How can an antibody bury a greasy helical surface without stranding the histidines and positively charged side chains around it? That is the problem posed by this site on formate dehydrogenase from Gammaproteobacteria.

Target sequence: MKVSESSVEHLVKMANQIVANVPAITPEARIENAAAHMKRFWTPVMTAKLKEHASHGAGELSPEAVRAVGLV

Starting antibody Fv: VH: QVQLQESGPGLVKPSETLSVTCTVSGGSVGSIFTMWGWIRQPPGKGLEWIGSIYNSEFPDYNPSLKSRVTISVDTSKNQFSLKLSSVTAADTAVYYCARYGDYDYDYSPDSSGPPLSHWGQGTLVTVSS VL: DIQMTQSPSTLSASVGDSVTITCRASQSISDDLAWYQQKPGKAPKLLIYKASTLQSGVPSRFSGSGSGTEFTLTISSLQPDDFATYYCQQYDSRPFTFGQGTKLEIK

Predicted complex (target, then binder):
Amino acid sequence: MKVSESSVEHLVKMANQIVANVPAITPEARIENAAAHMKRFWTPVMTAKLKEHASHGAGELSPEAVRAVGLV
Amino acid sequence: QVQLQESGPGLVKPSETLSVTCTVSGGSVGSIFTMWGWIRQPPGKGLEWIGSIYNSEFPDYNPSLKSRVTISVDTSKNQFSLKLSSVTAADTAVYYCARYGDYDYDYSPDSSGPPLSHWGQGTLVTVSS
Amino acid sequence: DIQMTQSPSTLSASVGDSVTITCRASQSISDDLAWYQQKPGKAPKLLIYKASTLQSGVPSRFSGSGSGTEFTLTISSLQPDDFATYYCQQYDSRPFTFGQGTKLEIK
């Protein structure tokens, strides 16, 4: 587990950045590529924490990031 | 071009801590959304994944070693390091640092994960009294 | 943990031959499989990822196939430089695991 106890706000910021910066040909591919990045690089603890946050109202997640999290 | 070079003690006594450092050049160890890893190979044997560190702050360890391993990053020296505590002769191996492949999605939009695309030369660490 | 089993353990062949090395996963890994080449005293070198995608700079005589639990590496028209040990690796789930290796020797 990360020593700093990464706040869910940090994970939200990272998810938004991934969606904004992952290259893709189409908007749908961008969402899929962002989800793929999280599946491959994020630990289960990180993904579970972000999914839990999103289930309680995802205010700071961009619309595209909400969709990407749904695919993780 | 990213290059990696390991440096280590050569010899470590049983029960002590093994420490190996990877110096990165041609890129930044602190680059966001990158992942760096450690792999080992006992002489004449196969490869074992030790662990990785994502985004300079999220380590992940092989459960077989998890209680004894720490991976850390020193961005000021452009290095990342492996510490393995309470070593025995079974920990004698060549230790490799590596970078996971680029996530340049422009070339392959369905590419989801990186293999280990860049490896250091390896450094032998022998555990012996 | 996902076990990766390679066959054969050792393979003898001549320059110009075509050979196939097999890698089996103990459970489905989709296509999250890489192949590496390692020569004595050297680090492994990535050949193929995503089961069938050639890494940049790797000759086209190398090819990979498979999905799920069974994967193959085929080397056509063997060159002297191809005699080495080959490893598969799954990166579908942690811990990432390697096959035990296949040594390709000159006949």
């Amino acid at each position: 587990m990360k020593v700093s106890e990464s706040s869910v706000e940090h994970l939200v910021k990272m998810a938004n950045q991934i969606v904004a910066n992952v290259p893709a040909i189409t908007p749908e591919a961008r969402i899929e590529n962002a989800a793929a990045h999280m599946k491959r690089f994020w630990t289960p603890v990180m993904t579970a924490k972000l999914k839990e946050h999103a289930s309680h109202g995802a205010g700071e997640l961009s619309p595209e990031a909400v969709r990407a999290v749904g695919l993780v | 071009q990213v290059q990696l070079q390991e440096s280590g003690p050569g010899l470590v006594k049983p029960s002590e801590t093994l420490s190996v450092t990877c110096t990165v050049s041609g890129g930044s160890v602190g680059s966001i959304f990158t992942m760096w890893g450690w792999i080992r190979q006992p002489p004449g044997k196969g490869l074992e994944w030790i662990g990785s560190i994502y985004n300079s702050e999220f380590p992940d360890y092989n459960p077989s070693l998890k209680s004894r391993v720490t991976i850390s990053v020193d961005t000021s020296k452009n290095q990342f390091s492996l510490k393995l505590s309470s070593v025995t002769a079974a920990d004698t191996a060549v230790y490799y640092c590596a970078r996971y492949g680029d996530y340049d999605y422009d070339y392959s939009p369905d590419s989801s994960g990186p293999p280990l695309s860049h490896w250091g030369q390896g450094t032998l660490v022998t555990v012996s009294s | 943990d996902i076990q990766m089993t390679q066959s054969p353990s050792t393979l003898s062949a001549s320059v110009g031959d075509s050979v196939t090395i097999t890698c089996r996963a103990s459970q489905s890994i989709s296509d999250d499989l890489a192949w590496y080449q390692q020569k004595p005293g050297k680090a492994p070198k990535l050949l193929i990822y995503k089961a069938s995608t050639l890494q940049s700079g790797v000759p086209s005589r190398f090819s990979g196939s498979g999905s799920g639990t069974e994967f193959t590496l085929t080397i056509s028209s063997l060159q002297p430089d191809d005699f080495a040990t080959y490893y598969c690796q799954q990166y579908d789930s942690r811990p990432f695991t390697f096959g035990q290796g296949t040594k390709l020797e000159i006949k």

All structures and binding outcomes here are computed predictions, not laboratory measurements. Numbering is sequential along each chain. Every swap is in the antibody, and other residues belong to the target unless marked heavy-chain or light-chain. Each candidate is compared with the template, the best design so far, which only an improvement replaces.

## Candidate 1

Heavy-chain Tyr54 hydrogen-bonds to His37 and Trp42, heavy-chain Tyr103 touches His37, and light-chain Lys50 has no steady partner. What follows from heavy-chain Y54E and Y103Q with light-chain K50E?

Prediction: Affinity is expected to fall sharply, and no reliable pose emerges. A carboxylate beside Phe41 and Met46 may be costly to bury.

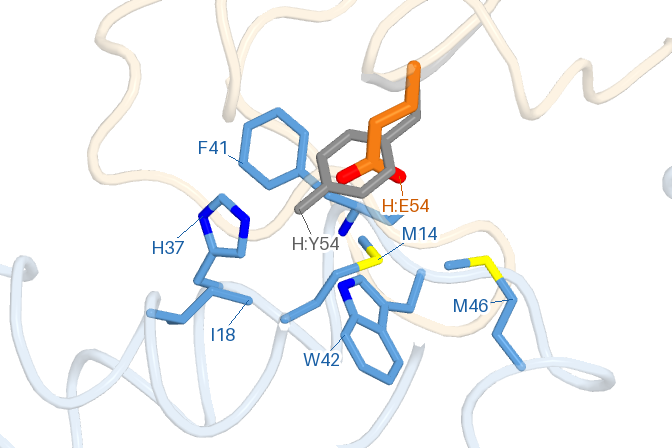
Heavy-chain Y54E on the template's pose, old side chain gray and new orange, with target residues including His37, Phe41 and Trp42 in blue. Only one of the repeated predictions is pictured each time, with dashes for its possible hydrogen bonds; the text follows the consensus of the predictions, so the two can differ.

## Candidate 2

Heavy-chain Ser112 hydrogen-bonds to Arg40, while heavy-chain Asp110 is unengaged. What if heavy-chain D110G and S112R accompany Y54F, which removes the hydroxyl near His37 and Trp42?

Prediction: These swaps are expected to reduce affinity greatly. The pose is uncertain, but lost hydrogen bonds or repulsion from Arg40 could contribute.

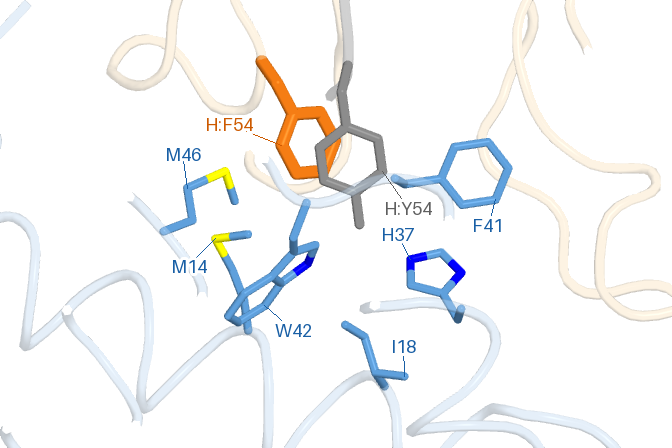
Heavy-chain Y54F beside His37, Phe41 and Trp42.

## Candidate 3

Heavy-chain Gly101, in CDR-H3, makes no steady target contact. Does adding a methyl group through G101A matter?

Prediction: It is expected to enhance affinity, and it joins the template. The alanine only grazes Phe41, but the pose shifts: heavy-chain Ile32 meets Gln17 and Ile18, and heavy-chain Phe33 trades Gln17 for Val22. The benefit may be indirect, through a less flexible loop.

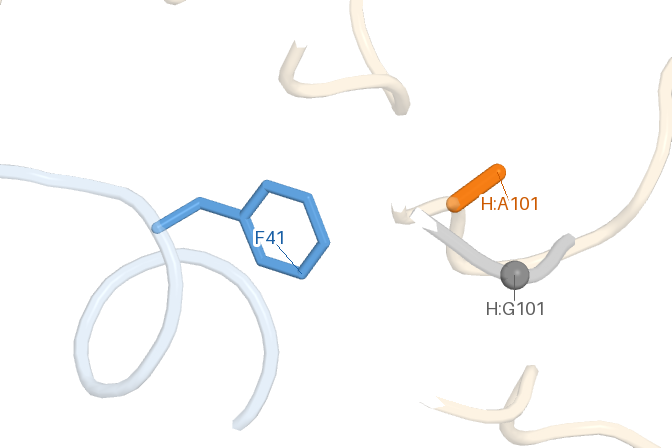
Heavy-chain G101A near Phe41, with the earlier antibody laid onto the new pose.

## Candidate 4

Heavy-chain Tyr54 now nestles among Met14, His37, Phe41, Trp42 and Met46. How does the larger ring of Y54W fare?

Prediction: A steep drop in affinity is expected, with no dependable pose. Tryptophan probably cannot match tyrosine's fit or hydrogen bonds.

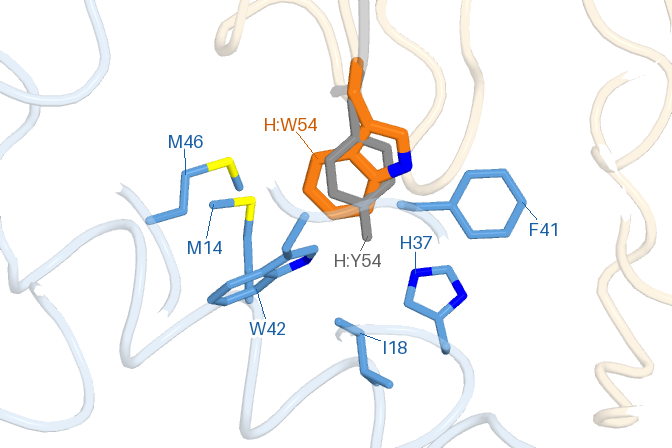
Heavy-chain Y54W among Met14, His37, Phe41, Trp42 and Met46.

## Candidate 5

Heavy-chain Phe33, in CDR-H1, lies against Ile18, Asn21, Val22 and His37. What does the hydroxyl of F33Y do?

Prediction: The swap is expected to reduce affinity. Tyrosine hydrogen-bonds to Gln17 and touches Met14 and Ile18, but the pose shifts and heavy-chain Ile32 loses Gln17 and Ile18. The new bond apparently fails to repay the disturbed packing.

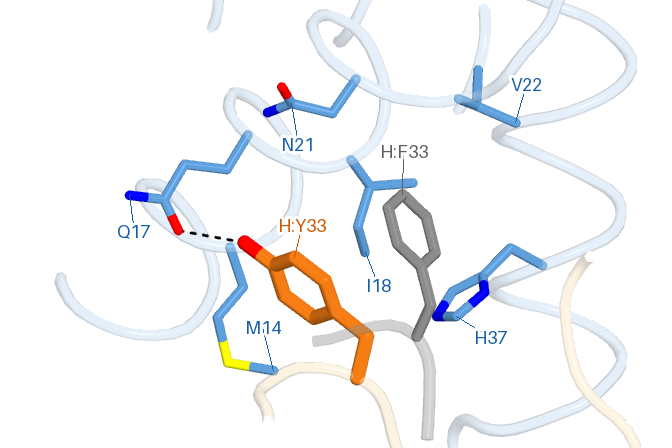
Heavy-chain F33Y with Met14, Gln17, Ile18 and Val22.

## Candidate 6

Heavy-chain Phe33 and Tyr103 both touch target Val22, and heavy-chain Asp60 touches Thr43. What about heavy-chain F33P, D60E and Y103E?

Prediction: Much weaker binding is expected, and the pose is unresolved. Removing two aromatic rings plausibly uncovers the nonpolar patch around Val22.

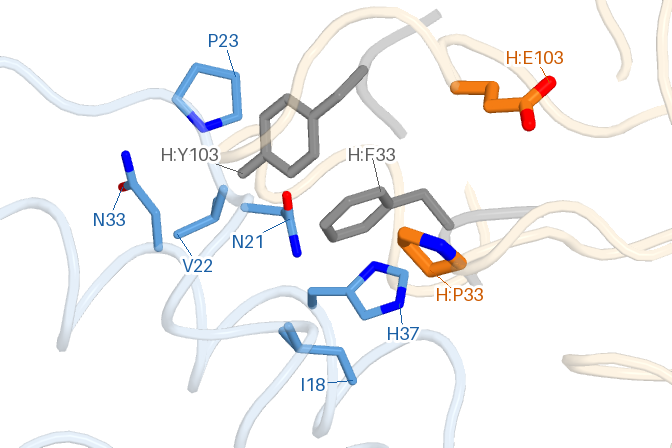
Heavy-chain F33P and Y103E on the template's pose, near Ile18, Val22 and Pro23.

## Candidate 7

Heavy-chain Asn55 hydrogen-bonds to His10 and touches Met14; heavy-chain Asp110 and Leu116 lack steady partners. Where do heavy-chain N55G, D110N and L116I lead?

Prediction: Together they are expected to reduce affinity. Glycine merely brushes Met14, the other two remain unengaged, and heavy-chain Asp102 loses His37 and Phe41. New CDR-H3 packing elsewhere seems not to compensate.

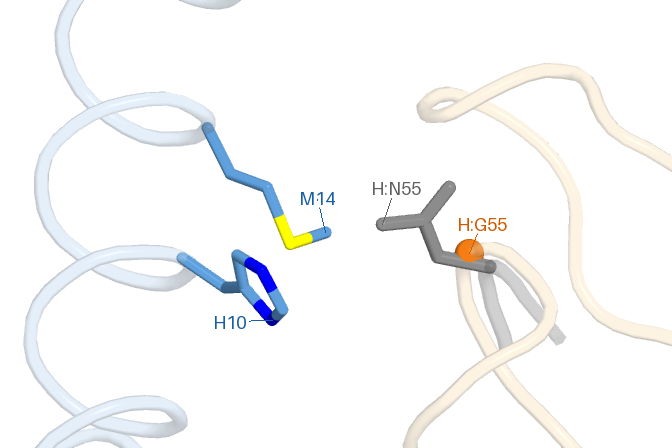
Heavy-chain N55G beside His10 and Met14.

## Candidate 8

In CDR-H2, heavy-chain Phe58 covers Val3, Leu11, Met14 and Met46, heavy-chain Asn55 bonds to His10, and heavy-chain Tyr61 is unengaged. How do heavy-chain N55K, F58Y and Y61Q perform?

Prediction: Expected affinity drops heavily, without a trustworthy pose. Added charge and polarity near Met14 may be responsible.

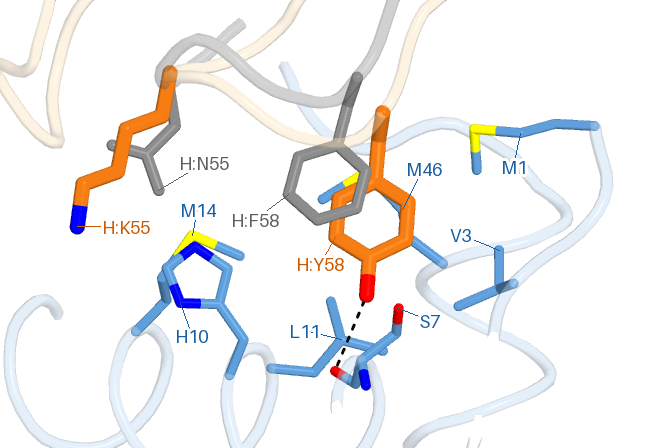
Heavy-chain F58Y and N55K near His10, Leu11, Met14 and Met46.

## Candidate 9

Heavy-chain Pro109 and Ser112 currently have no steady contacts. What if heavy-chain P109L and S112N accompany N55G, which removes the side chain meeting His10 and Met14?

Prediction: This combination is expected to enhance affinity and becomes the template. The leucine's backbone hydrogen-bonds to Arg40, the new asparagine skims Lys39 and Arg40, and heavy-chain Asp110 gains a salt bridge with Lys39. Since candidate 7 also carries N55G, the CDR-H3 swaps probably make the difference.

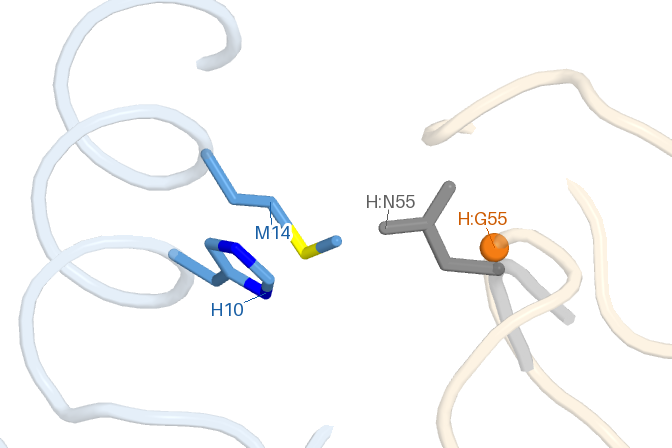
Heavy-chain N55G with His10 and Met14.

## Candidate 10

Heavy-chain Glu57 hydrogen-bonds to His10, heavy-chain Phe58 covers Leu11, Met14 and Met46, and heavy-chain Ser111 grazes Lys39 and Arg40. What comes of heavy-chain E57Q, F58V and S111R?

Prediction: A large loss of affinity is expected, with no settled pose. Valine may underfill the hydrophobic patch, and arginine may meet like charges.

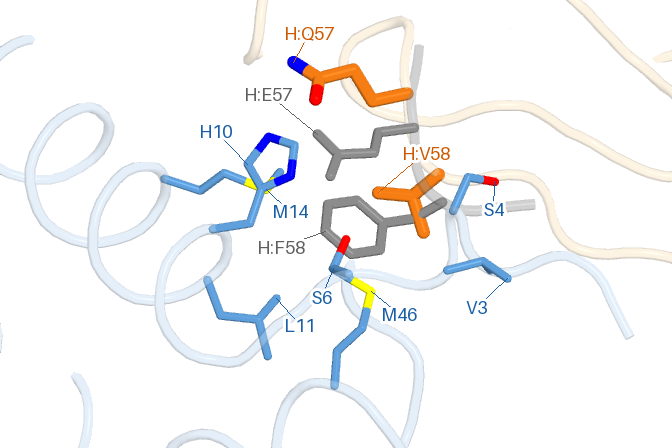
Heavy-chain F58V and E57Q near His10, Leu11, Met14 and Met46.

## Candidate 11

Heavy-chain Asp106 hydrogen-bonds to Arg40 through its backbone. Does changing its side chain with D106L matter?

Prediction: Affinity is expected to decline. Leucine finds no steady partner, and heavy-chain Asp110 loses its salt bridge, although heavy-chain Leu109 gains contacts. The original side chain may help shape the loop.

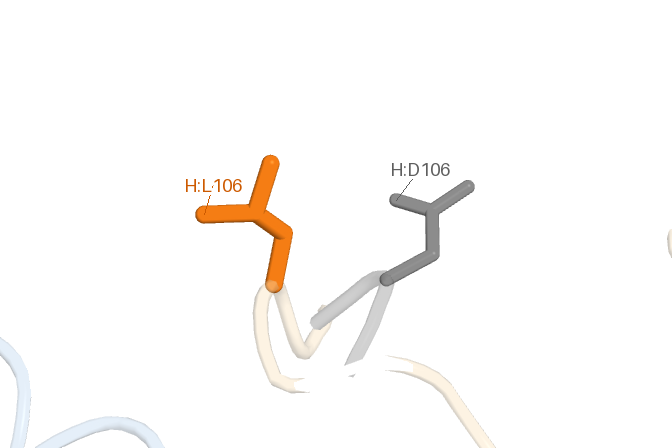
Heavy-chain D106L, with no target residue close enough to draw.

## Candidate 12

Heavy-chain Phe33 spans Ile18, Asn21, Val22 and His37, heavy-chain Pro59 is unengaged, and heavy-chain Leu109 bonds to Arg40 through its backbone. What do heavy-chain F33H, P59Y and L109T bring?

Prediction: They are expected to reduce affinity. All three newcomers make only glancing contact, and light-chain Arg94 loses its hydrogen bond to the Phe41 backbone. Histidine may be too small and polar here.

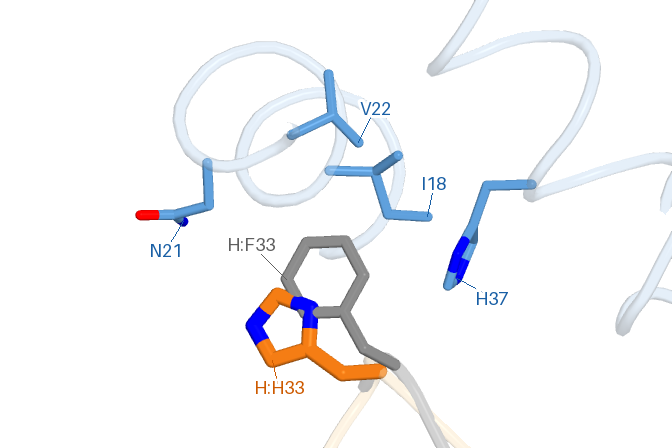
Heavy-chain F33H beside Ile18, Asn21, Val22 and His37.

## Candidate 13

Heavy-chain Tyr107 rests on Val22, Asn33 and Ala36, heavy-chain Tyr103 brushes Arg40, and heavy-chain Phe58 covers the Leu11 patch. How about heavy-chain F58Y, Y103R and Y107R?

Prediction: Weaker binding is expected. The new tyrosine keeps that patch and hydrogen-bonds to His10, but heavy-chain Arg107 retains only Asn33 and heavy-chain Arg103 is unengaged. Lost aromatic packing is a plausible cause.

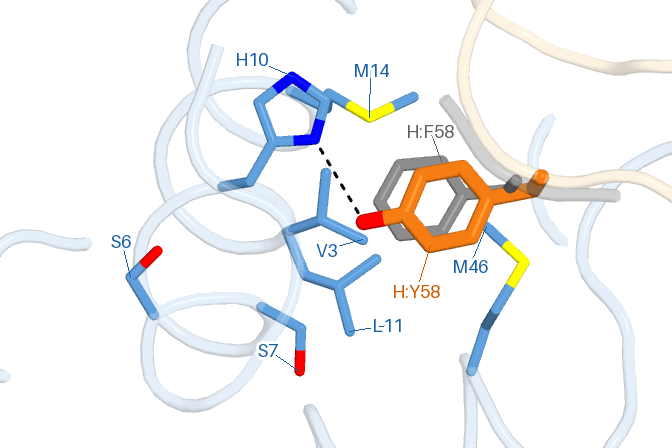
Heavy-chain F58Y near His10, Leu11, Met14 and Met46.

## Candidate 14

Heavy-chain Tyr100 and Tyr103 graze target Phe41 and Arg40 respectively, while heavy-chain Asp110 pairs with Lys39. What happens with heavy-chain Y100G, Y103V and D110L?

Prediction: The trio is expected to reduce affinity severely, and no credible pose appears. Beyond sacrificing the salt bridge, it may remove the loop's internal support.

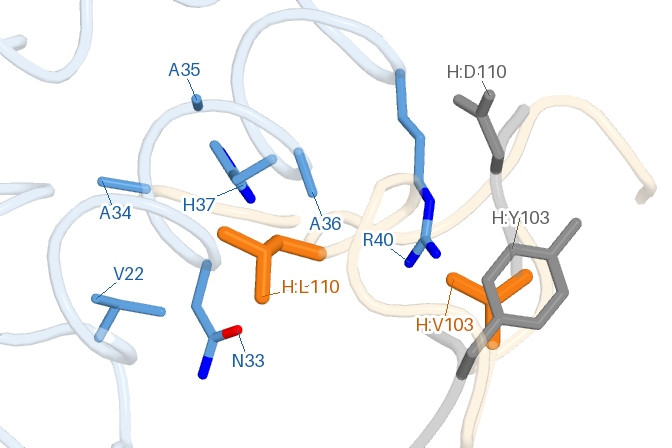
Heavy-chain D110L and Y103V on the template's pose, near Ala36, His37 and Arg40.

## Candidate 15

Heavy-chain Glu57 bonds to His10, heavy-chain Tyr103 skims Arg40, and heavy-chain Tyr105 lacks a steady partner. Do heavy-chain E57P, Y103E and Y105L help or hurt?

Prediction: Lower affinity is expected. Proline scarcely reaches His10, the other two are unengaged, and heavy-chain Tyr54 loses its hydrogen bond to Trp42. Proline may distort CDR-H2.

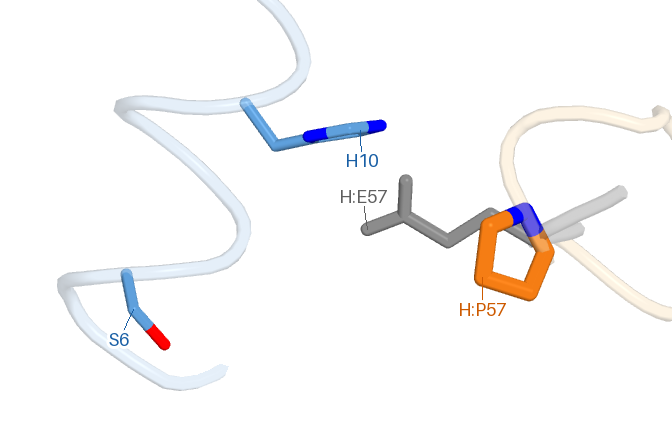
Heavy-chain E57P beside Ser6 and His10.

## Candidate 16

Heavy-chain Ile32 contacts Met14, Gln17, Ile18 and His37, heavy-chain Pro59 is unengaged, and light-chain Arg94 meets Thr43 and the Phe41 backbone. What of heavy-chain I32M and P59I with light-chain R94Y?

Prediction: Affinity is expected to plunge, leaving the pose in doubt. Disturbing two separate contact regions at once may be the reason.

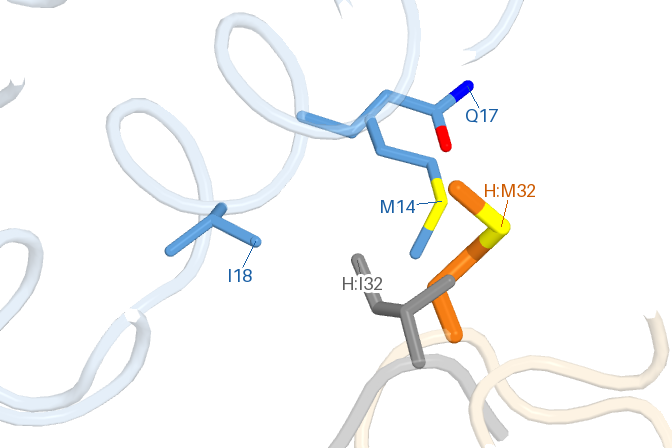
Heavy-chain I32M against Met14, Gln17 and Ile18.

## Candidate 17

Heavy-chain Phe33 still touches Ile18, Asn21, Val22 and His37, while heavy-chain Pro59 and Ser108 lack steady contacts. Where do heavy-chain F33W, P59A and S108D lead?

Prediction: They are expected to enhance affinity, and all enter the template. Tryptophan keeps the same four partners, perhaps covering them more fully. Alanine grazes Met1, and aspartate brushes Ala36 and Arg40. Heavy-chain Glu57 and Phe58 gain target Ser7, though the Lys39 salt bridge goes. No single swap can claim the gain.

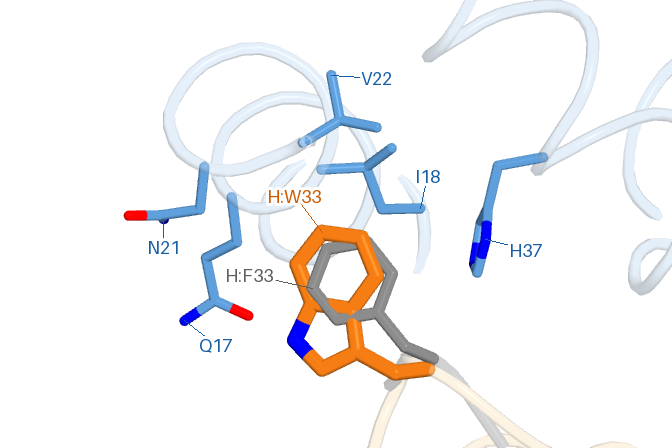
Heavy-chain F33W beside Ile18, Asn21, Val22 and His37.

## Candidate 18

Heavy-chain Glu57 hydrogen-bonds to Ser7 and His10, heavy-chain Thr34 grazes Phe41, and heavy-chain Asp108 brushes Ala36 and Arg40. What results from heavy-chain T34I, E57Y and D108W?

Prediction: Greatly reduced affinity is expected. Tyrosine leans on His10 without either hydrogen bond, isoleucine is unengaged, and tryptophan meets Ala36 as heavy-chain Leu109 loses it. Bulk seems a poor substitute for those polar contacts.

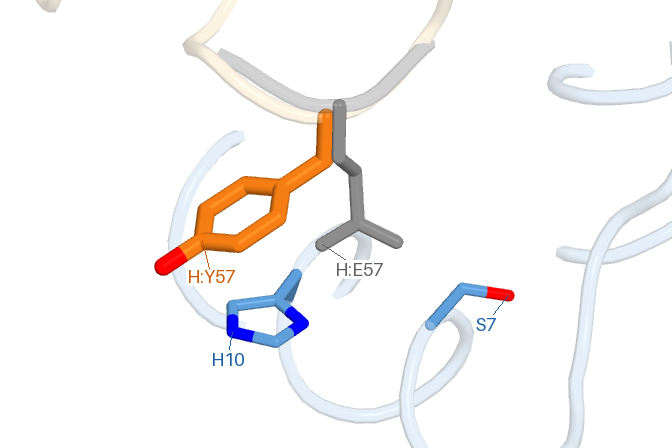
Heavy-chain E57Y beside Ser7 and His10.

## What the target wants

Candidate 17 is the best overall, with a confidently modelled interface and far better predicted binding than the start. It carries heavy-chain F33W, N55G, P59A, G101A, S108D, P109L and S112N.

Final sequence: VH: QVQLQESGPGLVKPSETLSVTCTVSGGSVGSIWTMWGWIRQPPGKGLEWIGSIYGSEFADYNPSLKSRVTISVDTSKNQFSLKLSSVTAADTAVYYCARYADYDYDYDLDSNGPPLSHWGQGTLVTVSS VL: DIQMTQSPSTLSASVGDSVTITCRASQSISDDLAWYQQKPGKAPKLLIYKASTLQSGVPSRFSGSGSGTEFTLTISSLQPDDFATYYCQQYDSRPFTFGQGTKLEIK

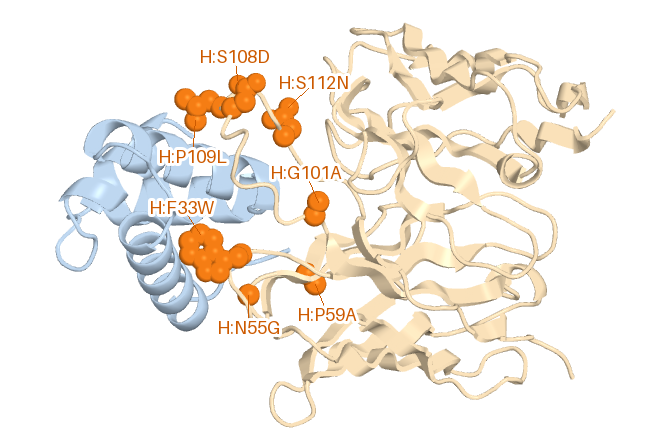
The final complex, target pale blue and antibody pale orange, with side chains that differ from the start as orange spheres.

The predictions favor a hydrophobic center with a polar rim. Heavy-chain Tyr54 combines packing around Phe41 with hydrogen bonds to His37 and Trp42. Heavy-chain Ile32, Trp33, Phe58 and Tyr107 spread nonpolar surface over target Leu11, Met14, Ile18 and Val22. At the rim, heavy-chain Glu57 hydrogen-bonds to Ser7 and His10, while the CDR-H3 backbone engages Lys39 and Arg40. Single swaps favor heavy-chain Ala101 over glycine and heavy-chain Asp106 over leucine, probably for loop shape.

They disfavor tryptophan at heavy-chain position 54 and tyrosine at 33. Less certainly, because those swaps come in groups, they also discourage other replacements at heavy-chain 54, smaller residues at 33 or 58, and giving up the glutamate at 57.